# Fitting a minibinder to the loops of a Chitinophaga methyltransferase

A tryptophan, set in a loop rich in valine and proline, was the most distinctive residue of this site. The target was a class I SAM-dependent methyltransferase from Chitinophaga, and the binder was a helical protein of 70 residues. All structures and changes in binding described here were predicted by computation, and none was measured.

Target sequence: MKLKDAISLLLPAGIEQTTPQQWADLGSGEYLFTHALATLLAPRSRIYAVDKIAMPPEKGEVDILPVKADFVADELPLEALDGILMANSLHYVADKPAFLKKTAAFFRKQPLYIVVEYDTEVPVPVWVPYPVSYAKLEALAAKMGYNRVQRLGSYESLYGGTMYAAVIQG

Starting binder: QKPPFDPADMDDLPPDEQRKAFKEMLEFILEEGKEMGISSEEIERQLRSWFGEPLKDPENEKIFEKVFEQ

The two are predicted to dock like this:
Amino acid sequence: MKLKDAISLLLPAGIEQTTPQQWADLGSGEYLFTHALATLLAPRSRIYAVDKIAMPPEKGEVDILPVKADFVADELPLEALDGILMANSLHYVADKPAFLKKTAAFFRKQPLYIVVEYDTEVPVPVWVPYPVSYAKLEALAAKMGYNRVQRLGSYESLYGGTMYAAVIQG
Amino acid sequence: QKPPFDPADMDDLPPDEQRKAFKEMLEFILEEGKEMGISSEEIERQLRSWFGEPLKDPENEKIFEKVFEQ
């Protein structure tokens, strides 16, 4: 997936771009979606890029600040967030309701998650142990009492199948 | 341990590199899944379900069969 495709997936979220924001990217990897998110944020915004393997920080109009942690297992030093991005990372979370409840404490106001995931019911050990199809994400959001559930788009991959991006917001 | 590639990133590789990455992905998942106590038959079934479209390519099917050869 190219950066332009990642930007296209996130763009329909309508992220506010006039005031600086704080976001976390949980499972940021090598920054593909971190960079895509950065293009959509106001200048002086910050992204806390959480991963077991930390990449170098990147300073610019939007700062990317690494946090070396296991976002599933560790207590995260995060607060006052405007949003959380989870690109190909929510499928590592077995108890998704408990995870959303725990991470809800990080937000300045209401919880807001952007999710990019495989639209599948098929688990694959190690790689996609706890898949979350769009239908399951809708059910999760309903269980949490979230009032916004919005599919943003899809990306077709030969080896990855159909991927979707979505927003859920409490 | 994480897989060597994200499958969506494989699409950007040249065809020969895609096949190499596909083989490495299958081998990794098979090895790690067996260490978790999952049978090779169940792992094969899950991966055939996941990679249905790529396996329409005879070269990918040959790679898959060789990885799961008894």
């Amino acid at each position: 997936m190219k950066l332009k495709d990642a930007i296209s997936l996130l763009l329909p979220a309508g992220i506010e771009q006039t005031t600086p924001q704080q976001w976390a990217d949980l499972g940021s990897g090598e920054y593909l979606f971190t960079h895509a998110l950065a293009t959509l944020l106001a200048p002086r915004s910050r992204i806390y890029a959480v991963d077991k393997i930390a990449m170098p920080p990147e300073k610019g109009e939007v700062d990317i600040l690494p946090v070396k942690a296991d976002f599933v297992a560790d207590e995260l030093p995060l607060e006052a967030l405007d949003g959380i991005l989870m690109a190909n990372s929510l499928h590592y979370v077995a108890d998704k309701p408990a995870f959303l409840k725990k991470t809800a404490a990080f937000f300045r106001k209401q919880p807001l998650y952007i999710v990019v995931e495989y639209d599948t019911e098929v688990p694959v050990p190690v790689w996609v142990p706890y898949p979350v199809s769009y239908a399951k994400l809708e059910a999760l959001a309903a269980k949490m009492g979230y009032n916004r559930v919005q599919r943003l788009g899809s990306y077709e991959s030969l080896y990855g199948g159909t991927m979707y991006a979505a927003v859920i917001q409490g | 341990q994480k897989p060597p590639f994200d499958p969506a990133d494989m699409d950007d590789l040249p065809p020969d590199e895609q096949r190499k990455a596909f083989k490495e992905m299958l081998e990794f998942i098979l090895e790690e899944g067996k260490e978790m106590g999952i049978s090779s038959e169940e792992i094969e079934r899950q991966l055939r379900s996941w990679f249905g479209e790529p396996l329409k390519d005879p070269e990918n099917e040959k790679i898959f069969e060789k990885v799961f050869e008894q």

In the starting model, that tryptophan, W127, met binder residues P3, P7, I29, W50 and F51. A second target loop presented Y159, and the target's N-terminus made backbone hydrogen bonds to the binder. Each candidate was made from, and compared with, the parent sequence, meaning the best design up to that point. All mutations were in the binder.

## The W127 loop and the binder's N-terminus

The first candidate, P3M, left predicted affinity essentially unchanged. Methionine lay against target W127 as proline had, so the longer, more flexible side chain found no additional partner. The mutation was not kept.

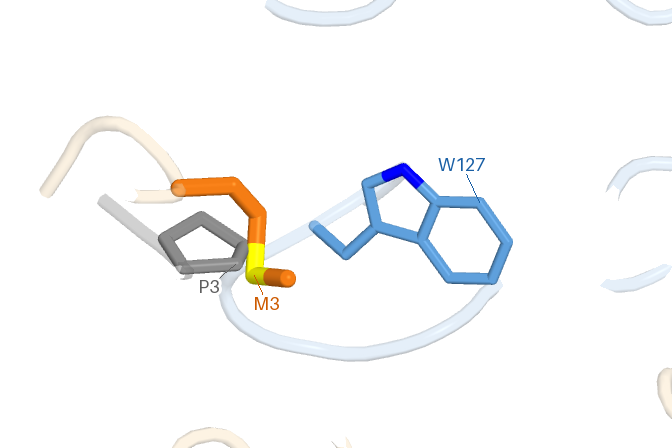
P3M beside target W127, with the old side chain in gray, the new one in orange and the target in blue. Each close-up shows one of several predicted models, with close polar atoms joined by dashes; the description keeps to bonds found in a majority of the models.

The combination of D12E, I29K, E32D and Q46L was predicted to destabilize the complex and was dropped. In the binder's second helix, K29 kept isoleucine's contact with target W127 but not with V124. Binder D32 still reached target V126, while neighboring F28 lost it. Binder E12 retained a hydrogen bond to the backbone of target M1, and L46 only grazed the site. A charged lysine against a nonpolar loop was a plausible cost, though no mutation was tested alone.

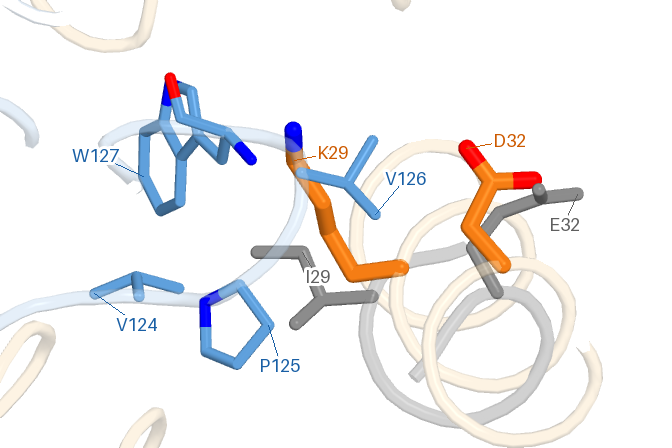
I29K and E32D beside target V124, P125, V126 and W127.

K2R made no appreciable difference to predicted binding. The binder's lysine had only brushed target D51 and Y92, whereas arginine formed a salt bridge with D51. Exposed ion pairs often do little more than repay the cost of displacing water, which may have applied here. The parent sequence stayed.

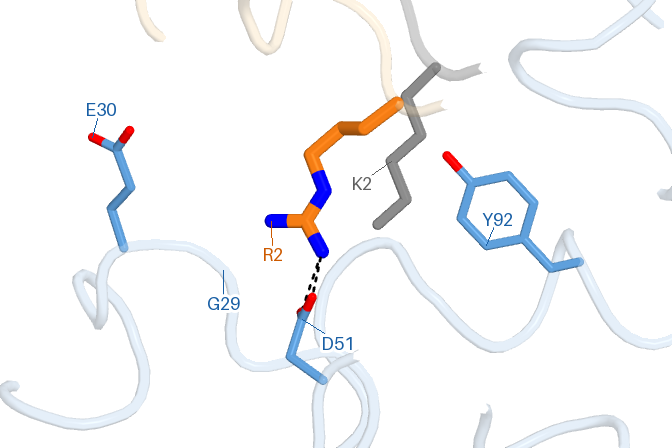
K2R with target G29, E30, D51 and Y92.

Q18R with Q46A brought a predicted gain, and both were carried forward. In the third helix, glutamine 46 had skimmed target residues V122 to P125, while the small, helix-favoring alanine settled against V124. Binder R18 rested on target Y159 as glutamine had, and binder I29 lost its V124 contact. A closer fit at position 46 was one possible explanation, but the two mutations were not separated.

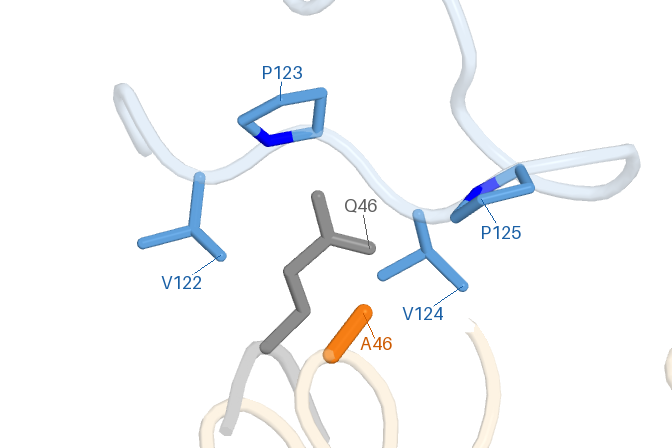
Q46A next to target V122, P123, V124 and P125.

Together, P7I, D12E, F28I and L47E produced a large predicted loss and were discarded. The binder could no longer be placed reliably, so there were no new contacts to interpret. In the parent sequence, P7 had touched target W127, Y159 and G160, while binder F28 and L47 had covered target V126 and V124, respectively. Reshaping two nonpolar contacts and putting a charge into a third may have been too disruptive.

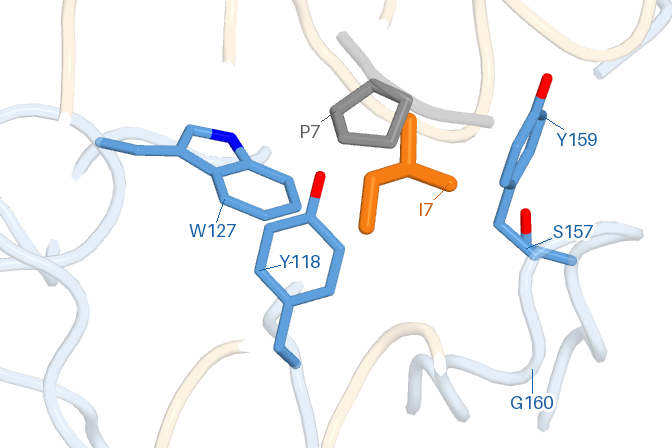
P7I with target Y118, W127, S157, Y159 and G160.

With E31K, predicted affinity held steady. Neither side chain at this second-helix position made lasting contact with the target, consistent with a charge reversal having little effect. It was not adopted.

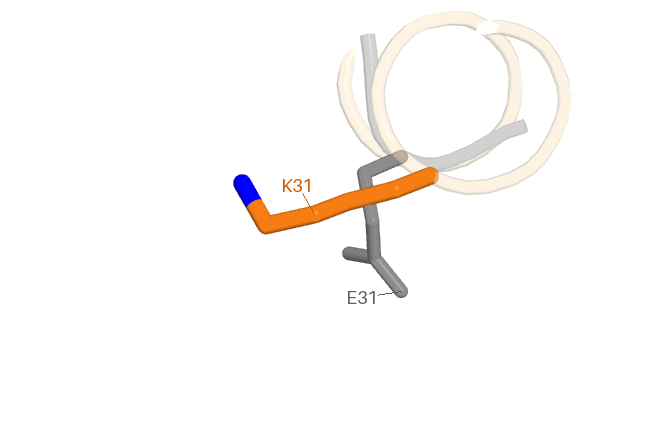
E31K, with no target residue near enough to be drawn.

## The nonpolar surface from Y118 to V128

A candidate carrying P3I, W50M and N60I was expected to bind about as well as the parent sequence, which was retained. Binder W50, in the third helix, had lain against target Y118, T120, V124, W127 and V128 and hydrogen-bonded to the Y159 backbone. Methionine kept most of that packing but gave up V128 and the bond. Binder I3 added target V126, and I60 exchanged a hydrogen bond to target Y159 for packing. Gains and losses may have cancelled.

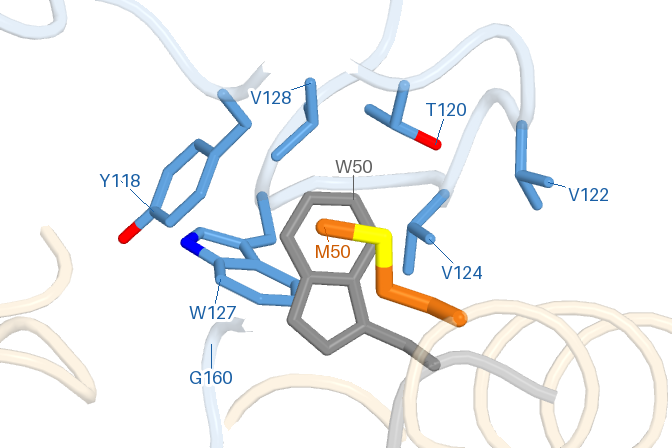
W50M among target Y118, T120, V122, V124, W127, V128 and G160.

M10L and A46P yielded neither a predicted gain nor a loss. Leucine took over methionine's contact with target Y159, and proline touched target P125 as well as V124. Proline can strain a helix, which might have offset the added contact. Neither was kept.

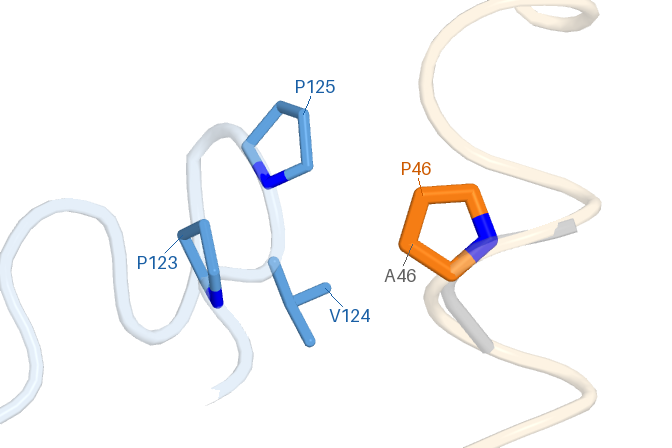
A46P beside target P123, V124 and P125.

P3S was predicted to stabilize the complex and entered the parent sequence. Proline had rested on target W127, whereas serine only grazed W127 and Y92. Elsewhere, binder W50 gained target V122, while some contacts with target L158 and Y159 disappeared. These changes did not readily explain the result.

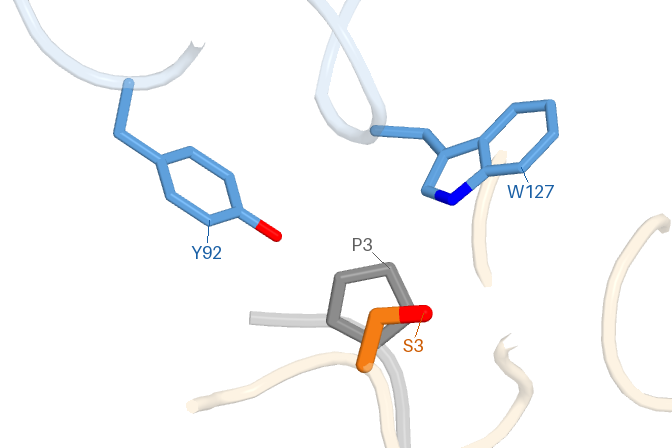
P3S near target Y92 and W127.

When S3M, W50F and E53Q were combined, predicted affinity rose, and all three were kept. Binder M3 restored packing against target W127. Binder F50 lost tryptophan's hydrogen bond and its contact with target V128, but held the rest of that surface and added G160, suggesting that a smaller, wholly nonpolar ring was sufficient. Position 53 had no lasting contact before or after. Binder K2 also gained a salt bridge with target D51, and binder D6 and F28 picked up target N88 and V126. No one mutation could take the credit.

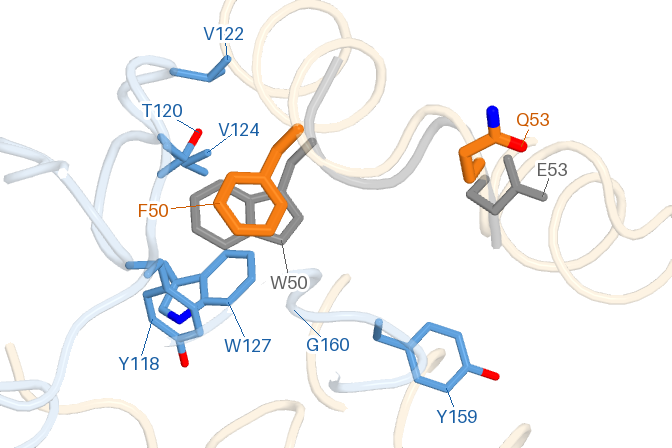
W50F and E53Q with target Y118, T120, V122, V124, W127, Y159 and G160.

F51L alone was expected to enhance affinity and was carried forward. Like phenylalanine, leucine touched both target W127 and Y159. Around it, binder M25, I29 and F50 gained contacts with target W127, V126 and V128, respectively, although hydrogen bonds to target S157 and Y159 were lost. The smaller side chain may have let the second and third helices sit closer to the tryptophan loop.

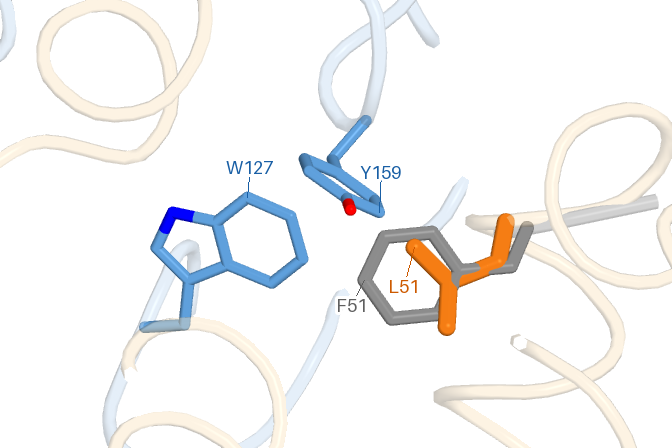
F51L with target W127 and Y159.

## The rim around Y92, M1 and Y159

K2N, M3L and F22L together gave a predicted loss and were set aside. The leucines at positions 3 and 22 preserved contacts with target W127 and Y159, respectively, and binder N2 made only glancing contact with target D51 and K52. Binder D6, however, lost both its hydrogen bond and its packing with target N88. A shift of the binder's N-terminal loop was a possible cause.

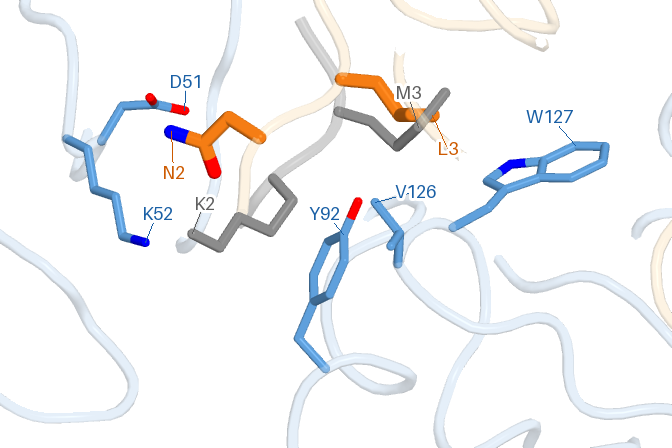
K2N and M3L near target D51, K52, Y92, V126 and W127.

K2R, tried on this newer parent sequence, left predicted affinity about level. Where lysine had skimmed target Y92, arginine lay against V72 and Y92 and formed a salt bridge with D70. It also approached the positive charge of target K52, which may have offset those contacts. The candidate was not adopted.

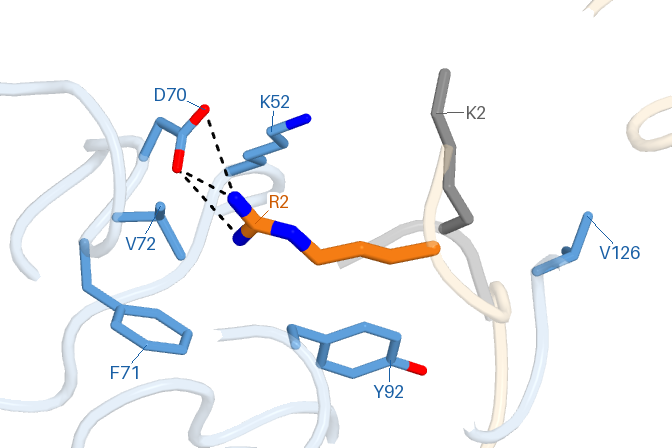
K2R among target K52, D70, F71, V72, Y92 and V126.

The set K2R, A8L, D11E and N60D was predicted to stabilize the complex and became the parent sequence. In the first helix, L8 kept the backbone hydrogen bond and packing with target M1 and also reached M163. The longer E11 gave up packing on target S157 but added a hydrogen bond to the M1 backbone, retaining those to Y155 and the L158 backbone. Binder D60 packed against and hydrogen-bonded to target Y159, which asparagine had by then scarcely reached, and binder R18 bonded to it too. Since K2R alone had been neutral, the gain probably depended on one or more of the other mutations.

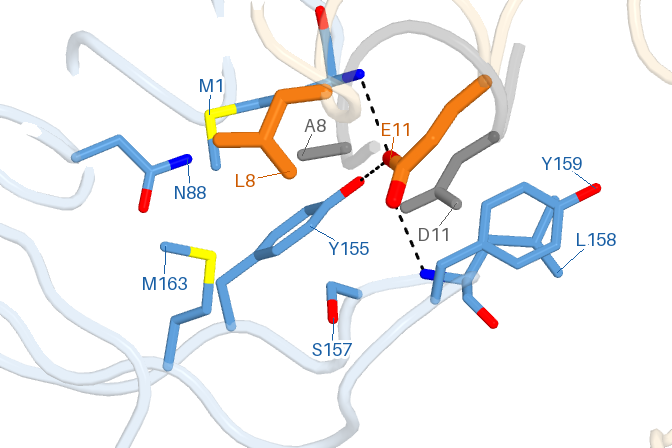
D11E and A8L with target M1, N88, Y155, S157, L158, Y159 and M163.

With P54G, P58A and D60V, predicted affinity fell, so the parent sequence stood. Valine could not replace aspartate's hydrogen bond to target Y159 and made no lasting contact. Binder R18 also lost its bond to that tyrosine, and D12 its bond to target M1. These combined losses may have mattered. Positions 54 and 58 stayed off the interface, although removing their prolines could have loosened the binder.

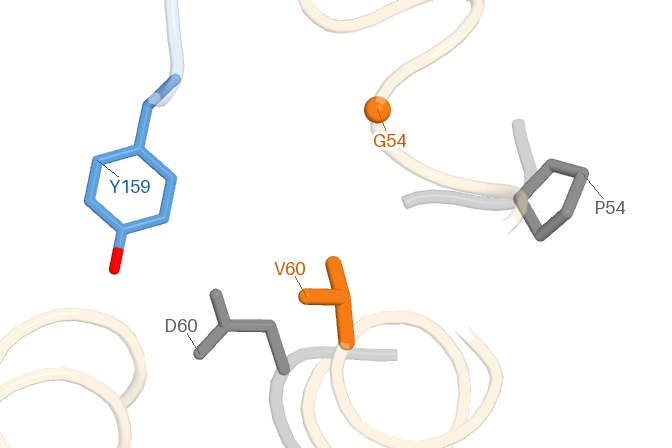
D60V and P54G with target Y159.

## The margins of the interface

M10I, G33S and S49A were predicted to be roughly neutral and were not kept. Isoleucine preserved methionine's packing against target Y159, while positions 33 and 49 remained at the fringe of the tryptophan loop. Binder I43 gained target P125 as I29 lost V126, apparently an even exchange.

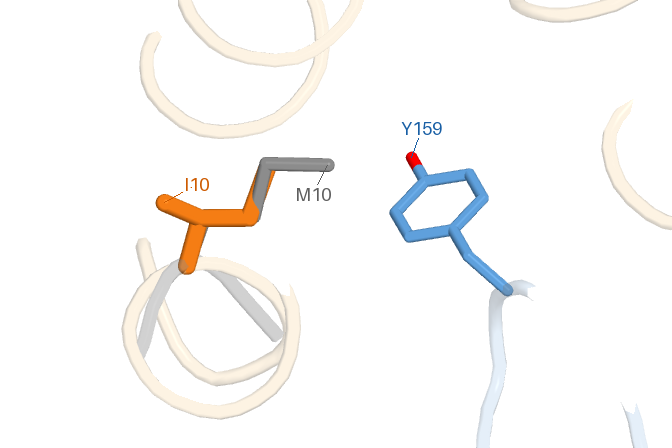
M10I beside target Y159.

R2H hardly moved predicted affinity. Histidine still lay against target K52 and Y92, but had neither the salt bridge to D70 nor the like-charge approach to K52. Attraction and repulsion may have disappeared together. Arginine stayed in the parent sequence.

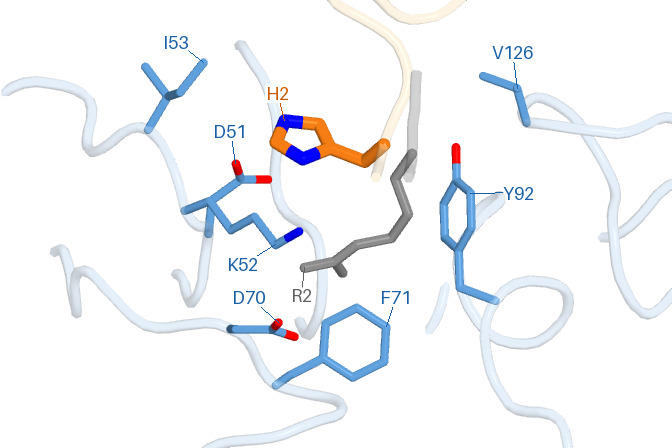
R2H among target D51, K52, I53, D70, F71, Y92 and V126.

R19K, L55P and E69A were together expected to reduce affinity and were dropped. None of these positions had a lasting target contact before or after, and the only contact lost was binder R2's packing against target K52. The interface explained little, though a proline at position 55 might have altered the binder's loop.

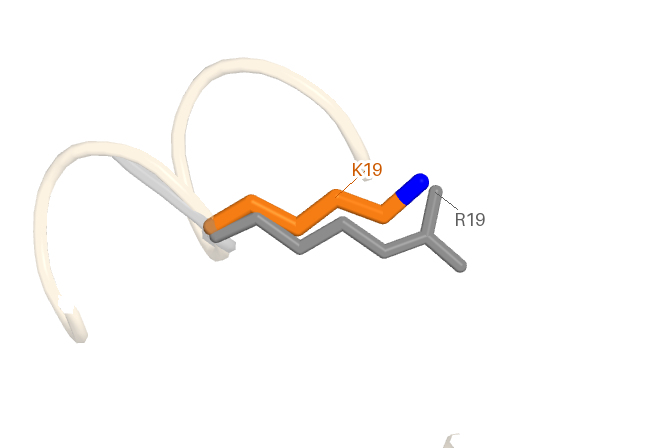
R19K, with no target residue close enough to appear.

## The interface as a whole

The best design was the candidate that introduced K2R, A8L, D11E and N60D. Relative to the start, it also carried P3M, Q18R, Q46A, W50F, F51L and E53Q. Its modelled interface was confident, and its predicted gain over the starting binder was large.

Final binder: QRMPFDPLDMEDLPPDERRKAFKEMLEFILEEGKEMGISSEEIERALRSFLGQPLKDPEDEKIFEKVFEQ

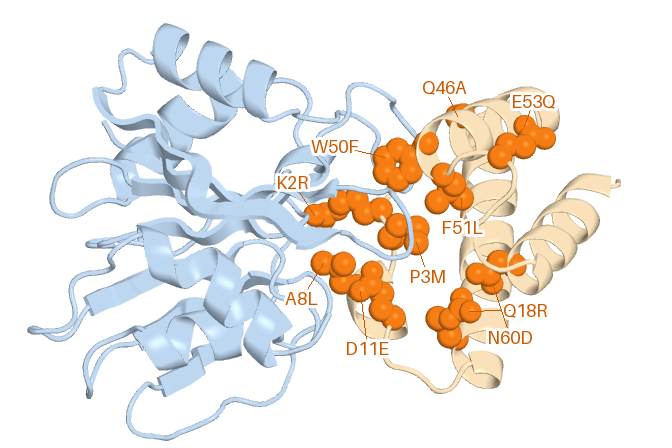
The final complex, with the target in pale blue, the binder in pale orange and side chains that differ from the start as orange spheres.

The predictions favored a nonpolar cover for the target's V124 to V128 loop, supplied by binder P7, M25, F28, I29, L47, F50 and L51. Fit appeared to matter more than bulk. Leucine at 51, touching both target W127 and Y159, was favored on its own, while phenylalanine at 50 and alanine at 46 were favored in combination with other mutations. Position 3 did not require a large side chain.

Around target Y159 and the target's N-terminus, the predictions favored mixed chemistry: nonpolar packing from binder L8, M10 and F22, with hydrogen bonds from acidic side chains at 11, 12 and 60 and arginine at 18. Binder D6 supplied a further bond to target N88. A new salt bridge at binder position 2 offered little by itself. The changes to avoid, all inferred from candidates with several mutations, were charges at nonpolar positions 29 and 47, replacement of P7, valine in place of D60, and adding or removing prolines between binder positions 54 and 58.